Biochemist: The target is a ChsH2 rubredoxin-like zinc ribbon domain-containing protein from an unclassified Pseudonocardia: MSTASLVARHVDALLAGRLLAHRCSECRQITFPMTTACTGCGSFHHEEISLTGRGLLLFATHAGAPPAGPHPAETAPHVYCHVLLDEGVPVHAILLDVAATPEAMADLYERRNVIVDVAVPATADPLPLPAFRLRRPGRY

The starting minibinder, our first working design, is: NLLYELILILIDAPQSSTEEDAEEAFKKAVEEIVKILKKNGIDPEKIERFEKGTEKAIKQFEGGPTKAEKVYLKLQIIQFLERALQ

In silico complex, binder last:
């Protein structure tokens, strides 16, 4: 499968609320996004799988704190996050429906075991990053 | 958090470059990351795998990656970086 085809499949899946990955047939490591060679062992033998999209929020940030002070750019209203999926796969993504402010980040850091679910990226923001939302309390 | 610092290099450098094509910007970011990995005593075998993996990934997009392909490549490089830090 060509690289352009992998990227197109990845983007189409994101827009459908899905995360496509490869599971290596040799070392069994899961790679996300899909790669031609396993990131763990270099094997080209793999199968395409769909990840659950459920995980734990590892950290979130609204800005690159080091270079630009408290508000690096008003034109970058995104909250970026790192999510550890149930499958043990870390994912860099956008965290939706959370204010891109220091106060909102502090509120998140006070919470423990924050669960997130994969979401469809907002149509008004066509960035091709994976997207997640906080799971609402009290849901099963 | 070393992973977060290295991700920032990757996110900022390729998008802030105005004079060079995206391939060269990614190559420069990877070189800076490798220097930091070496300074932090990361296993040379893991660094070599990172360098080889990212080189192959960048070559997949020779001739100017699209916006979607740039994001995909960033995600691929982050994945290689995570493996190097295990």

What is the site like?

Structural biologist: Every structure and binding outcome here is computed, not measured. The target offers a nonpolar surface of Val7, Pro33, Leu129 and Pro130, along with polar Thr3, Thr39, His82 and His92. The binder's fourth helix makes most of the contacts, helped by its first and third.

Biochemist: Does the Tyr4Met/Tyr72Val/Leu75Gln mutant improve binding?

Structural biologist: No, a predicted regression. The departing tyrosines take with them hydrogen bonds to target Thr61 and the Met34 backbone. Gln75 bonds to the target's His92 backbone but abandons Leu129 and Pro130, which probably prefer a hydrocarbon neighbor.

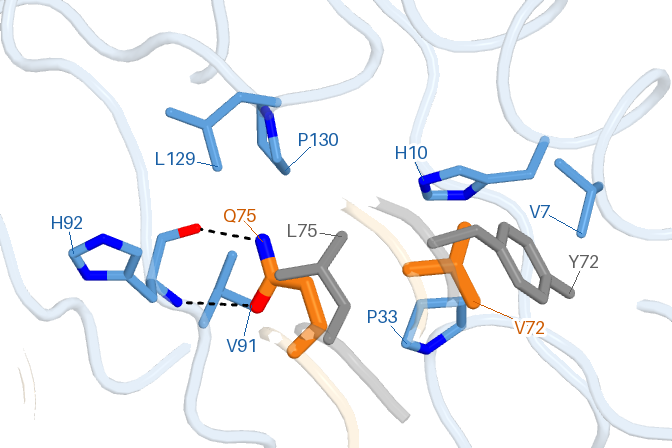
Leu75Gln and Tyr72Val near target Val7, Pro33 and His92, with old side chains gray, new ones orange and target residues blue. Here and below, any dashes link polar atoms that lie close in one sampled model; only those that persist from model to model count as bonds in the text.

Biochemist: Say what Ile7Thr/Glu82Trp does to the interaction.

Structural biologist: Nothing notable; it is predicted to hold. Thr7 rests against target His82. Trp82 gives up glutamate's hydrogen bond to that histidine but reaches target Leu84, perhaps an even trade. Neither mutation is kept.

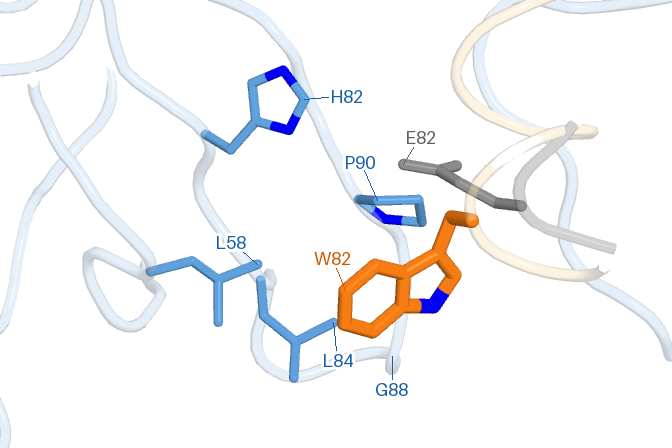
Glu82Trp beside target His82, Leu84 and Pro90.

Biochemist: Would Glu69Asp/Tyr72Ser/Arg83Ile be a gain or a loss?

Structural biologist: A large predicted loss, with no reliable binding arrangement. Glu69 and Tyr72 covered target Val7, and Arg83 hydrogen-bonded to target Gln29 and Thr39. Shorter side chains may forfeit the packing, and isoleucine cannot make those bonds.

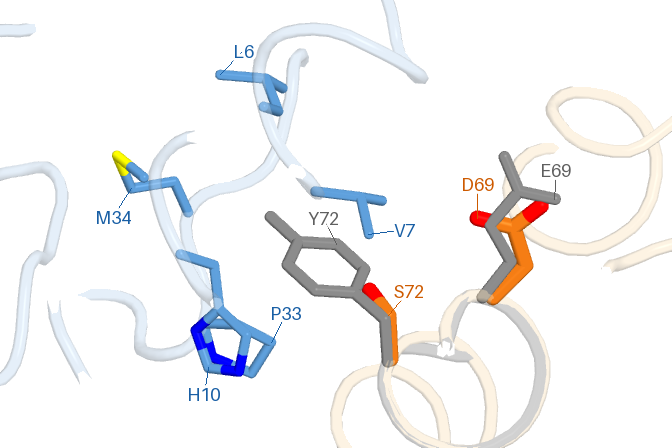
Tyr72Ser and Glu69Asp, overlaid on the earlier design's pose, near target Val7, His10 and Pro33.

Biochemist: Does Leu75Gln/Gln79Arg sacrifice binding strength?

Structural biologist: Yes, severely in the prediction, and the binder's placement becomes uncertain. Leu75 sat among target Pro33, His92, Leu129 and Pro130, while Gln79 bonded to target Thr39 and the Phe32 backbone. Long, charged arginine may not fit that spot.

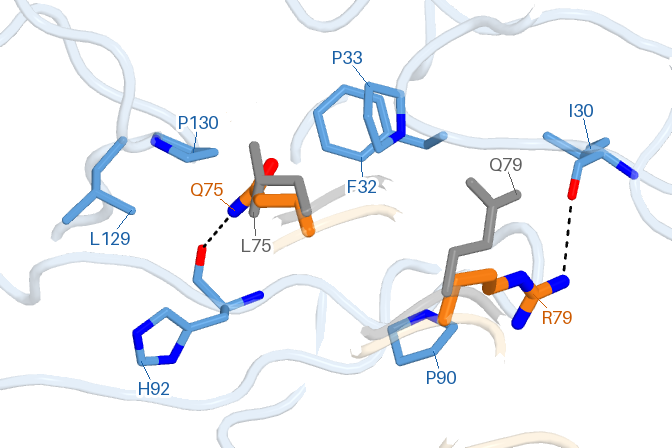
Leu75Gln and Gln79Arg near target Phe32, Pro33 and His92.

Biochemist: Is Tyr72Val/Gln76Asn/Glu82Trp an improvement?

Structural biologist: No; modelled binding is neither better nor worse, so the starting design stays. Val72 and Trp82 lose their predecessors' hydrogen bonds but reach new nonpolar partners, target Pro128 and Leu58/Leu84 respectively. Asn76 adds bonds to the target's Phe32 and Pro33 backbone, possibly compensating.

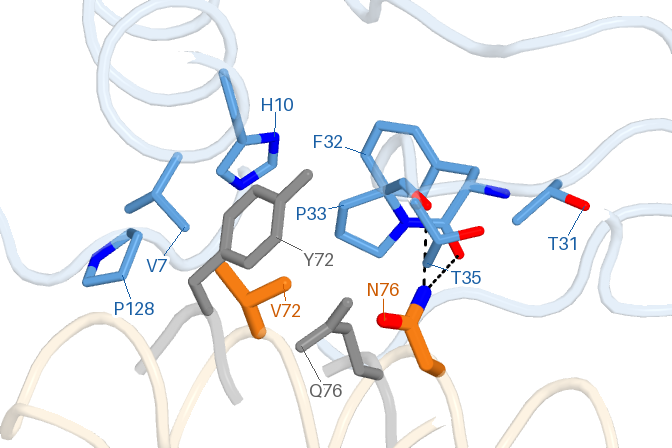
Tyr72Val and Gln76Asn near target Val7, Phe32, Pro33 and Pro128.

Biochemist: What does Tyr4Met/Pro14Val do to the interaction?

Structural biologist: It is predicted to tighten it, and this becomes the working design. Met4 still lies against target Phe59 and Thr61, though without the hydrogen bond, and binder Gln60 gains one to target Thr3. Val14 makes no lasting contact, but removing a proline might steady the first helix.

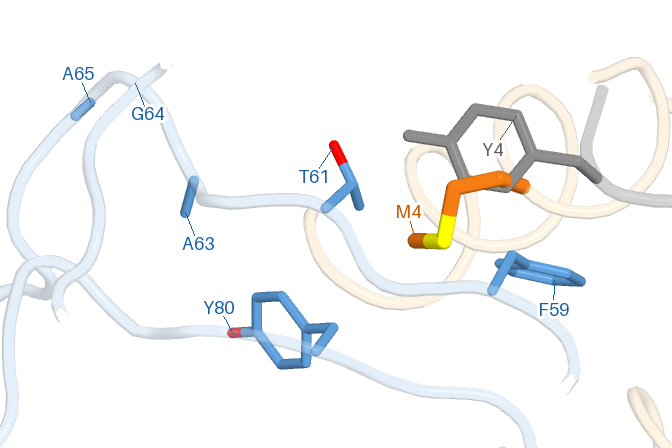
Tyr4Met beside target Phe59 and Thr61.

Biochemist: Would Asn1Val/Ile11Phe be a gain or a loss?

Structural biologist: A large computed loss. The binder's first residue lets go of target Phe59, and its position 11 moves from target Tyr80 to Pro67. These modest changes hardly explain so big a drop.

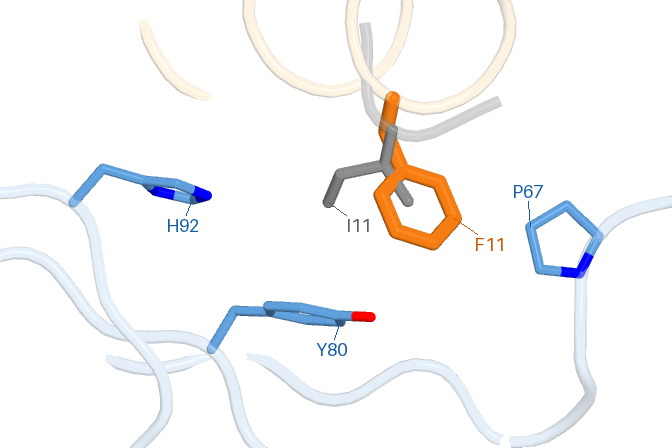
Ile11Phe near target Pro67, Tyr80 and His92.

Biochemist: Does Ile7Glu/Glu82Asp sacrifice strength?

Structural biologist: Yes, predicted strength falls. Glu7 replaces packing on target His92 with a hydrogen bond, and Asp82 keeps its bond to target His82. But the binder shifts, losing contact with target Thr3 and Tyr80, perhaps to accommodate the new charge or the shorter acid.

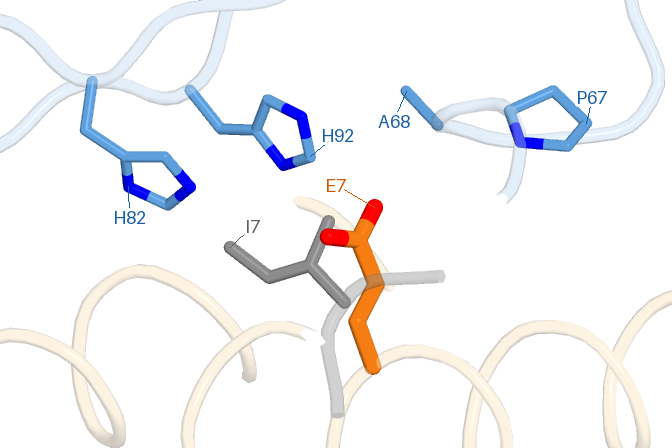
Ile7Glu near target His82 and His92.

Biochemist: Does Val71Ile/Gln76Ser improve binding?

Structural biologist: No, the model shows a regression. Ile71 keeps target Leu129 but loses Leu127, so extra bulk buys no extra contact. Ser76 only grazes target Pro33, where glutamine also brushed Met34 and Thr35.

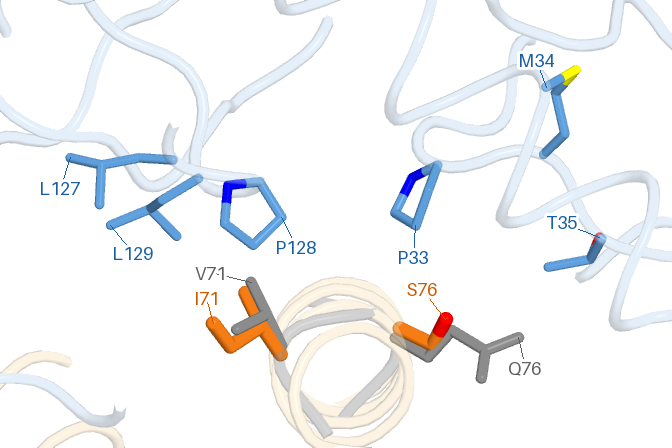
Val71Ile and Gln76Ser near target Pro33, Leu127 and Leu129.

Biochemist: Say what Tyr72Met/Arg83Trp does.

Structural biologist: It greatly loosens the predicted interaction. Met72 retains tyrosine's packing and adds target Leu6, but drops the bond to the Met34 backbone. Trp83 merely leans on target Thr39, whose side chain and backbone both bonded to arginine. Losing that polar anchor is a plausible cause.

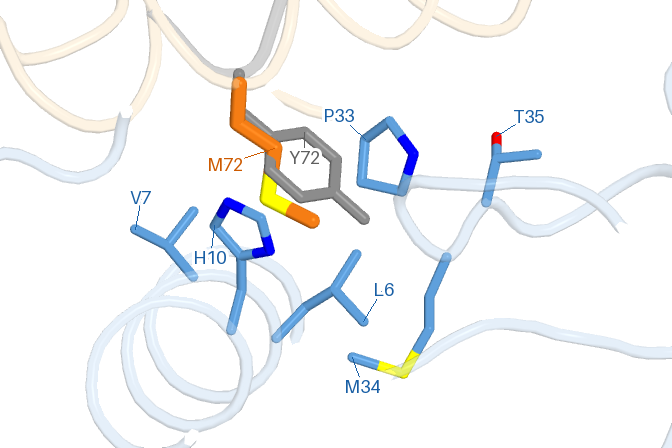
Tyr72Met near target Leu6, Val7, His10 and Pro33.

Biochemist: Is Leu3Phe/Tyr72Val/Leu75Asn a gain or a loss?

Structural biologist: A heavy predicted loss, without a trustworthy pose. Leu3 fitted against target Phe59 and His82, and Tyr72 and Leu75 flanked target Pro33. Once again a polar side chain at 75 accompanies a decline, though it never changes alone.

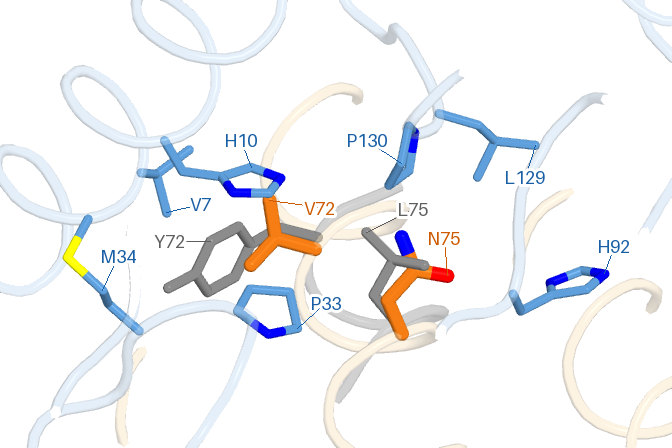
Tyr72Val and Leu75Asn near target Val7, Pro33 and Leu129.

Biochemist: Does Tyr72Val/Ile78Leu sacrifice strength?

Structural biologist: Yes, computed strength drops. Val72 keeps target Val7 and His10 but loses Pro33 and the Met34 bond. Leu78 meets target His92 just as isoleucine did, so any cost of its different branching is not visible in the contacts.

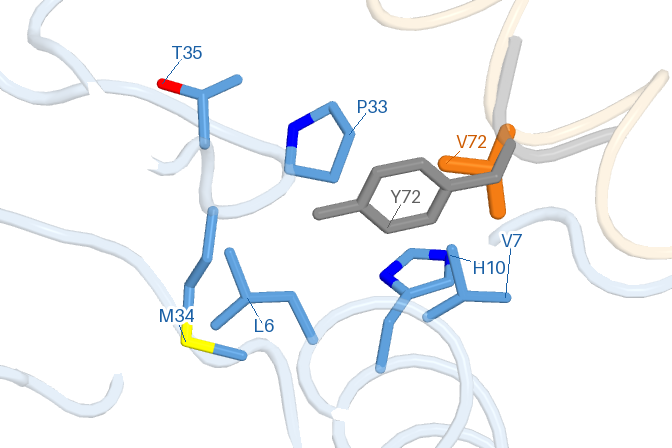
Tyr72Val near target Val7, His10, Pro33 and Met34.

Biochemist: Does Gln60Glu/Tyr72Val represent an improvement?

Structural biologist: Yes, a predicted improvement, and both mutations enter the working design. Glu60 keeps glutamine's packing and hydrogen bond with target Thr3, and a carboxylate may accept that bond more strongly. Val72 touches only target Val7, while binder Val71 and Gln76 pick up target Pro128 and Thr35. With its mixed outcomes, Val72 seems to depend on its companions.

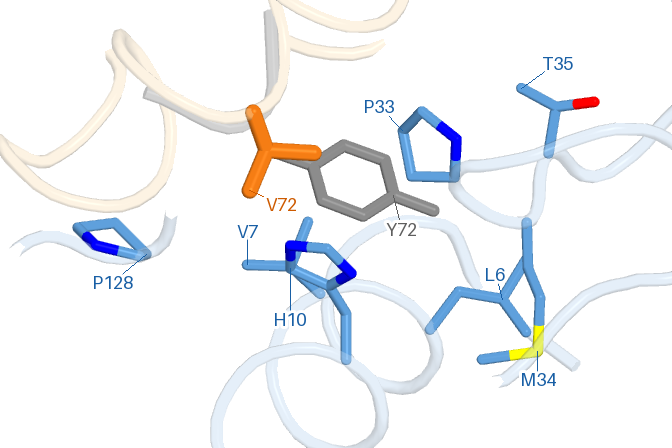
Tyr72Val near target Val7, Pro33 and Pro128.

Biochemist: What does Gly53Asn/Glu82Trp do to the interaction?

Structural biologist: It loosens it in the model. Asn53, previously out of contact, bonds to the target's Thr39 backbone, but binder Gln79 loses its bond to that threonine. Trp82 spreads onto target Leu58 and Leu84 while surrendering the His82 bond. The added packing apparently cannot cover the losses.

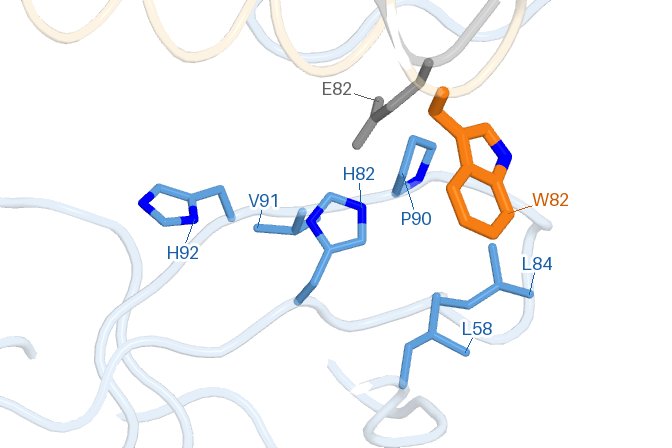
Glu82Trp among target Leu58, His82, Leu84 and Pro90.

Biochemist: Would Glu60Gln/Val71Leu/Glu82Leu be a gain or a loss?

Structural biologist: A large predicted loss, and the binder moves. Gln60 leaves target Thr3 for Thr35 and Thr36, Leu71 trades target Pro128 and Leu129 for Leu127, and Leu82 cannot hydrogen-bond to target His82. Several anchors change at once, so the blame cannot be assigned.

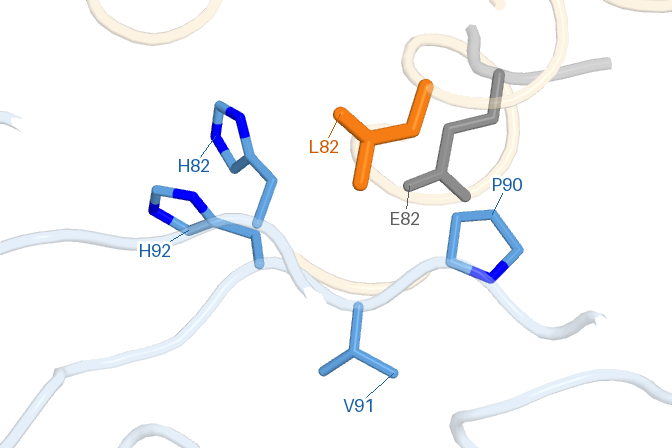
Glu82Leu beside target His82, Pro90 and Val91.

Biochemist: Does Ala57Val/Phe61Tyr/Lys74Met sacrifice strength?

Structural biologist: No, predicted strength improves, and all three join the working design. Tyr61 covers target Thr3 and Val7 as phenylalanine did. Val57 now brushes target Thr35, and Met74 removes a charge at the edge of target His92 and Leu129. Binder Glu60 adds a bond to target Thr36 and Val72 reaches target Pro128, suggesting a snugger fit overall.

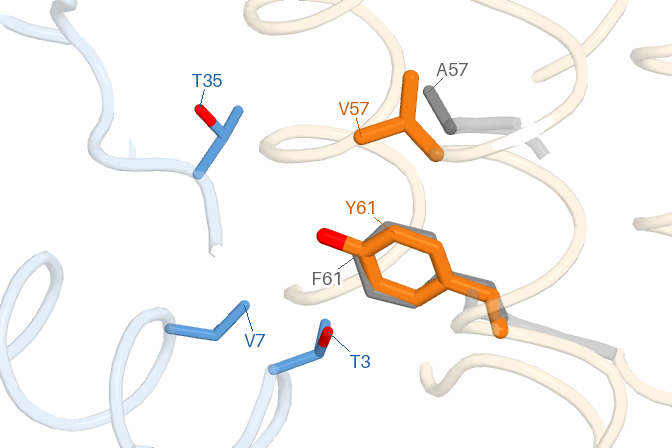
Phe61Tyr and Ala57Val near target Thr3, Val7 and Thr35.

Biochemist: Does Ile11Glu/Glu60Arg/Val71Lys improve binding?

Structural biologist: No, a steep predicted regression. Glu11 gains a bond to target His92, but Arg60 loses target Thr3, keeping only a bond to Thr36. Lys71 leaves target Pro128 and brings a charge next to Leu127 and Leu129, probably an unfavorable setting.

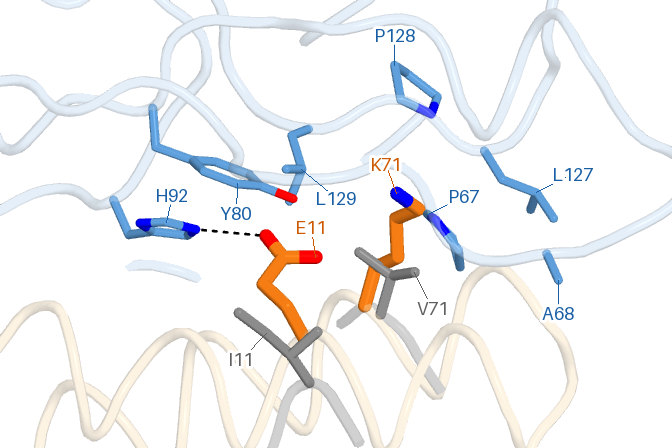
Val71Lys and Ile11Glu near target Tyr80, His92, Leu127 and Leu129.

Biochemist: Say what Leu3Phe/Gln76Asn does.

Structural biologist: It is expected to loosen the interaction. Phe3 finds only leucine's partners, target Phe59 and His82. The shorter Asn76 bonds to the target backbone at Pro33 instead of Met34 and loses glutamine's packing on Pro33 and Thr35. Binder Tyr61 also slips off target Val7.

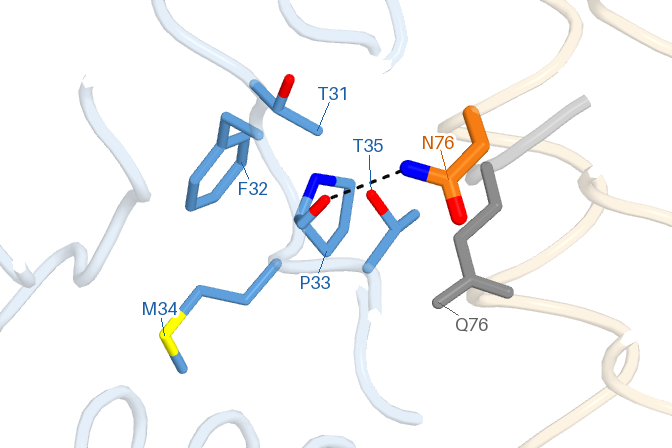
Gln76Asn near target Pro33, Met34 and Thr35.

Biochemist: Which design comes out best overall?

Structural biologist: The one carrying Tyr4Met/Pro14Val/Ala57Val/Gln60Glu/Phe61Tyr/Tyr72Val/Lys74Met, predicted with a confident interface and far better binding than the start: NLLMELILILIDAVQSSTEEDAEEAFKKAVEEIVKILKKNGIDPEKIERFEKGTEKVIKEYEGGPTKAEKVVLMLQIIQFLERALQ

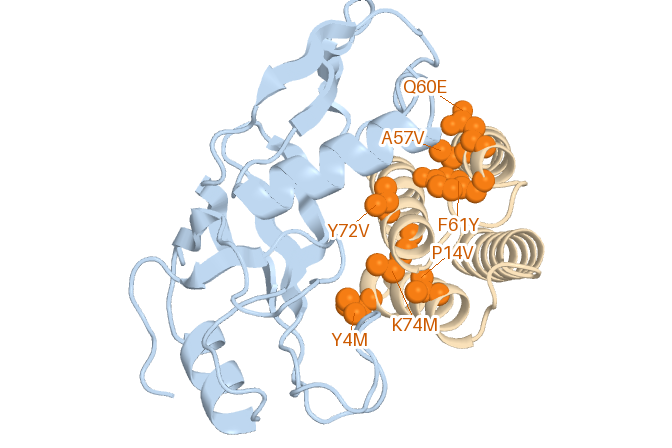
The final complex, with the target pale blue, the binder pale orange and side chains that differ from the start as orange spheres.

Biochemist: So what does this target want from a binder?

Structural biologist: Mutations always came in groups, so individual roles are inferred. The predictions favor a compact nonpolar core on the binder's fourth helix: Val71, Val72, Leu75 and Ile78 against target Val7, Pro33, His92, Pro128 and Leu129. Beside it they favor polar side chains with enough reach: Gln76 and Gln79 for the target backbone from Phe32 to Met34, Glu82 for target His82, and Arg83 for target Gln29 and Thr39.

On the third helix, they favor Glu60 bonding to target Thr3 and Thr36, with an aromatic ring at 61 over target Val7. On the first, nonpolar Leu3, Met4 and Ile7 cover target Phe59, Thr61, His82 and His92.

They argue against polar residues at binder position 75, larger or charged ones at 71, arginine at 60 or 79, and nonpolar replacements for Arg83. Tryptophan at 82 is at best neutral, and a new hydrogen bond seldom appears to repay lost packing.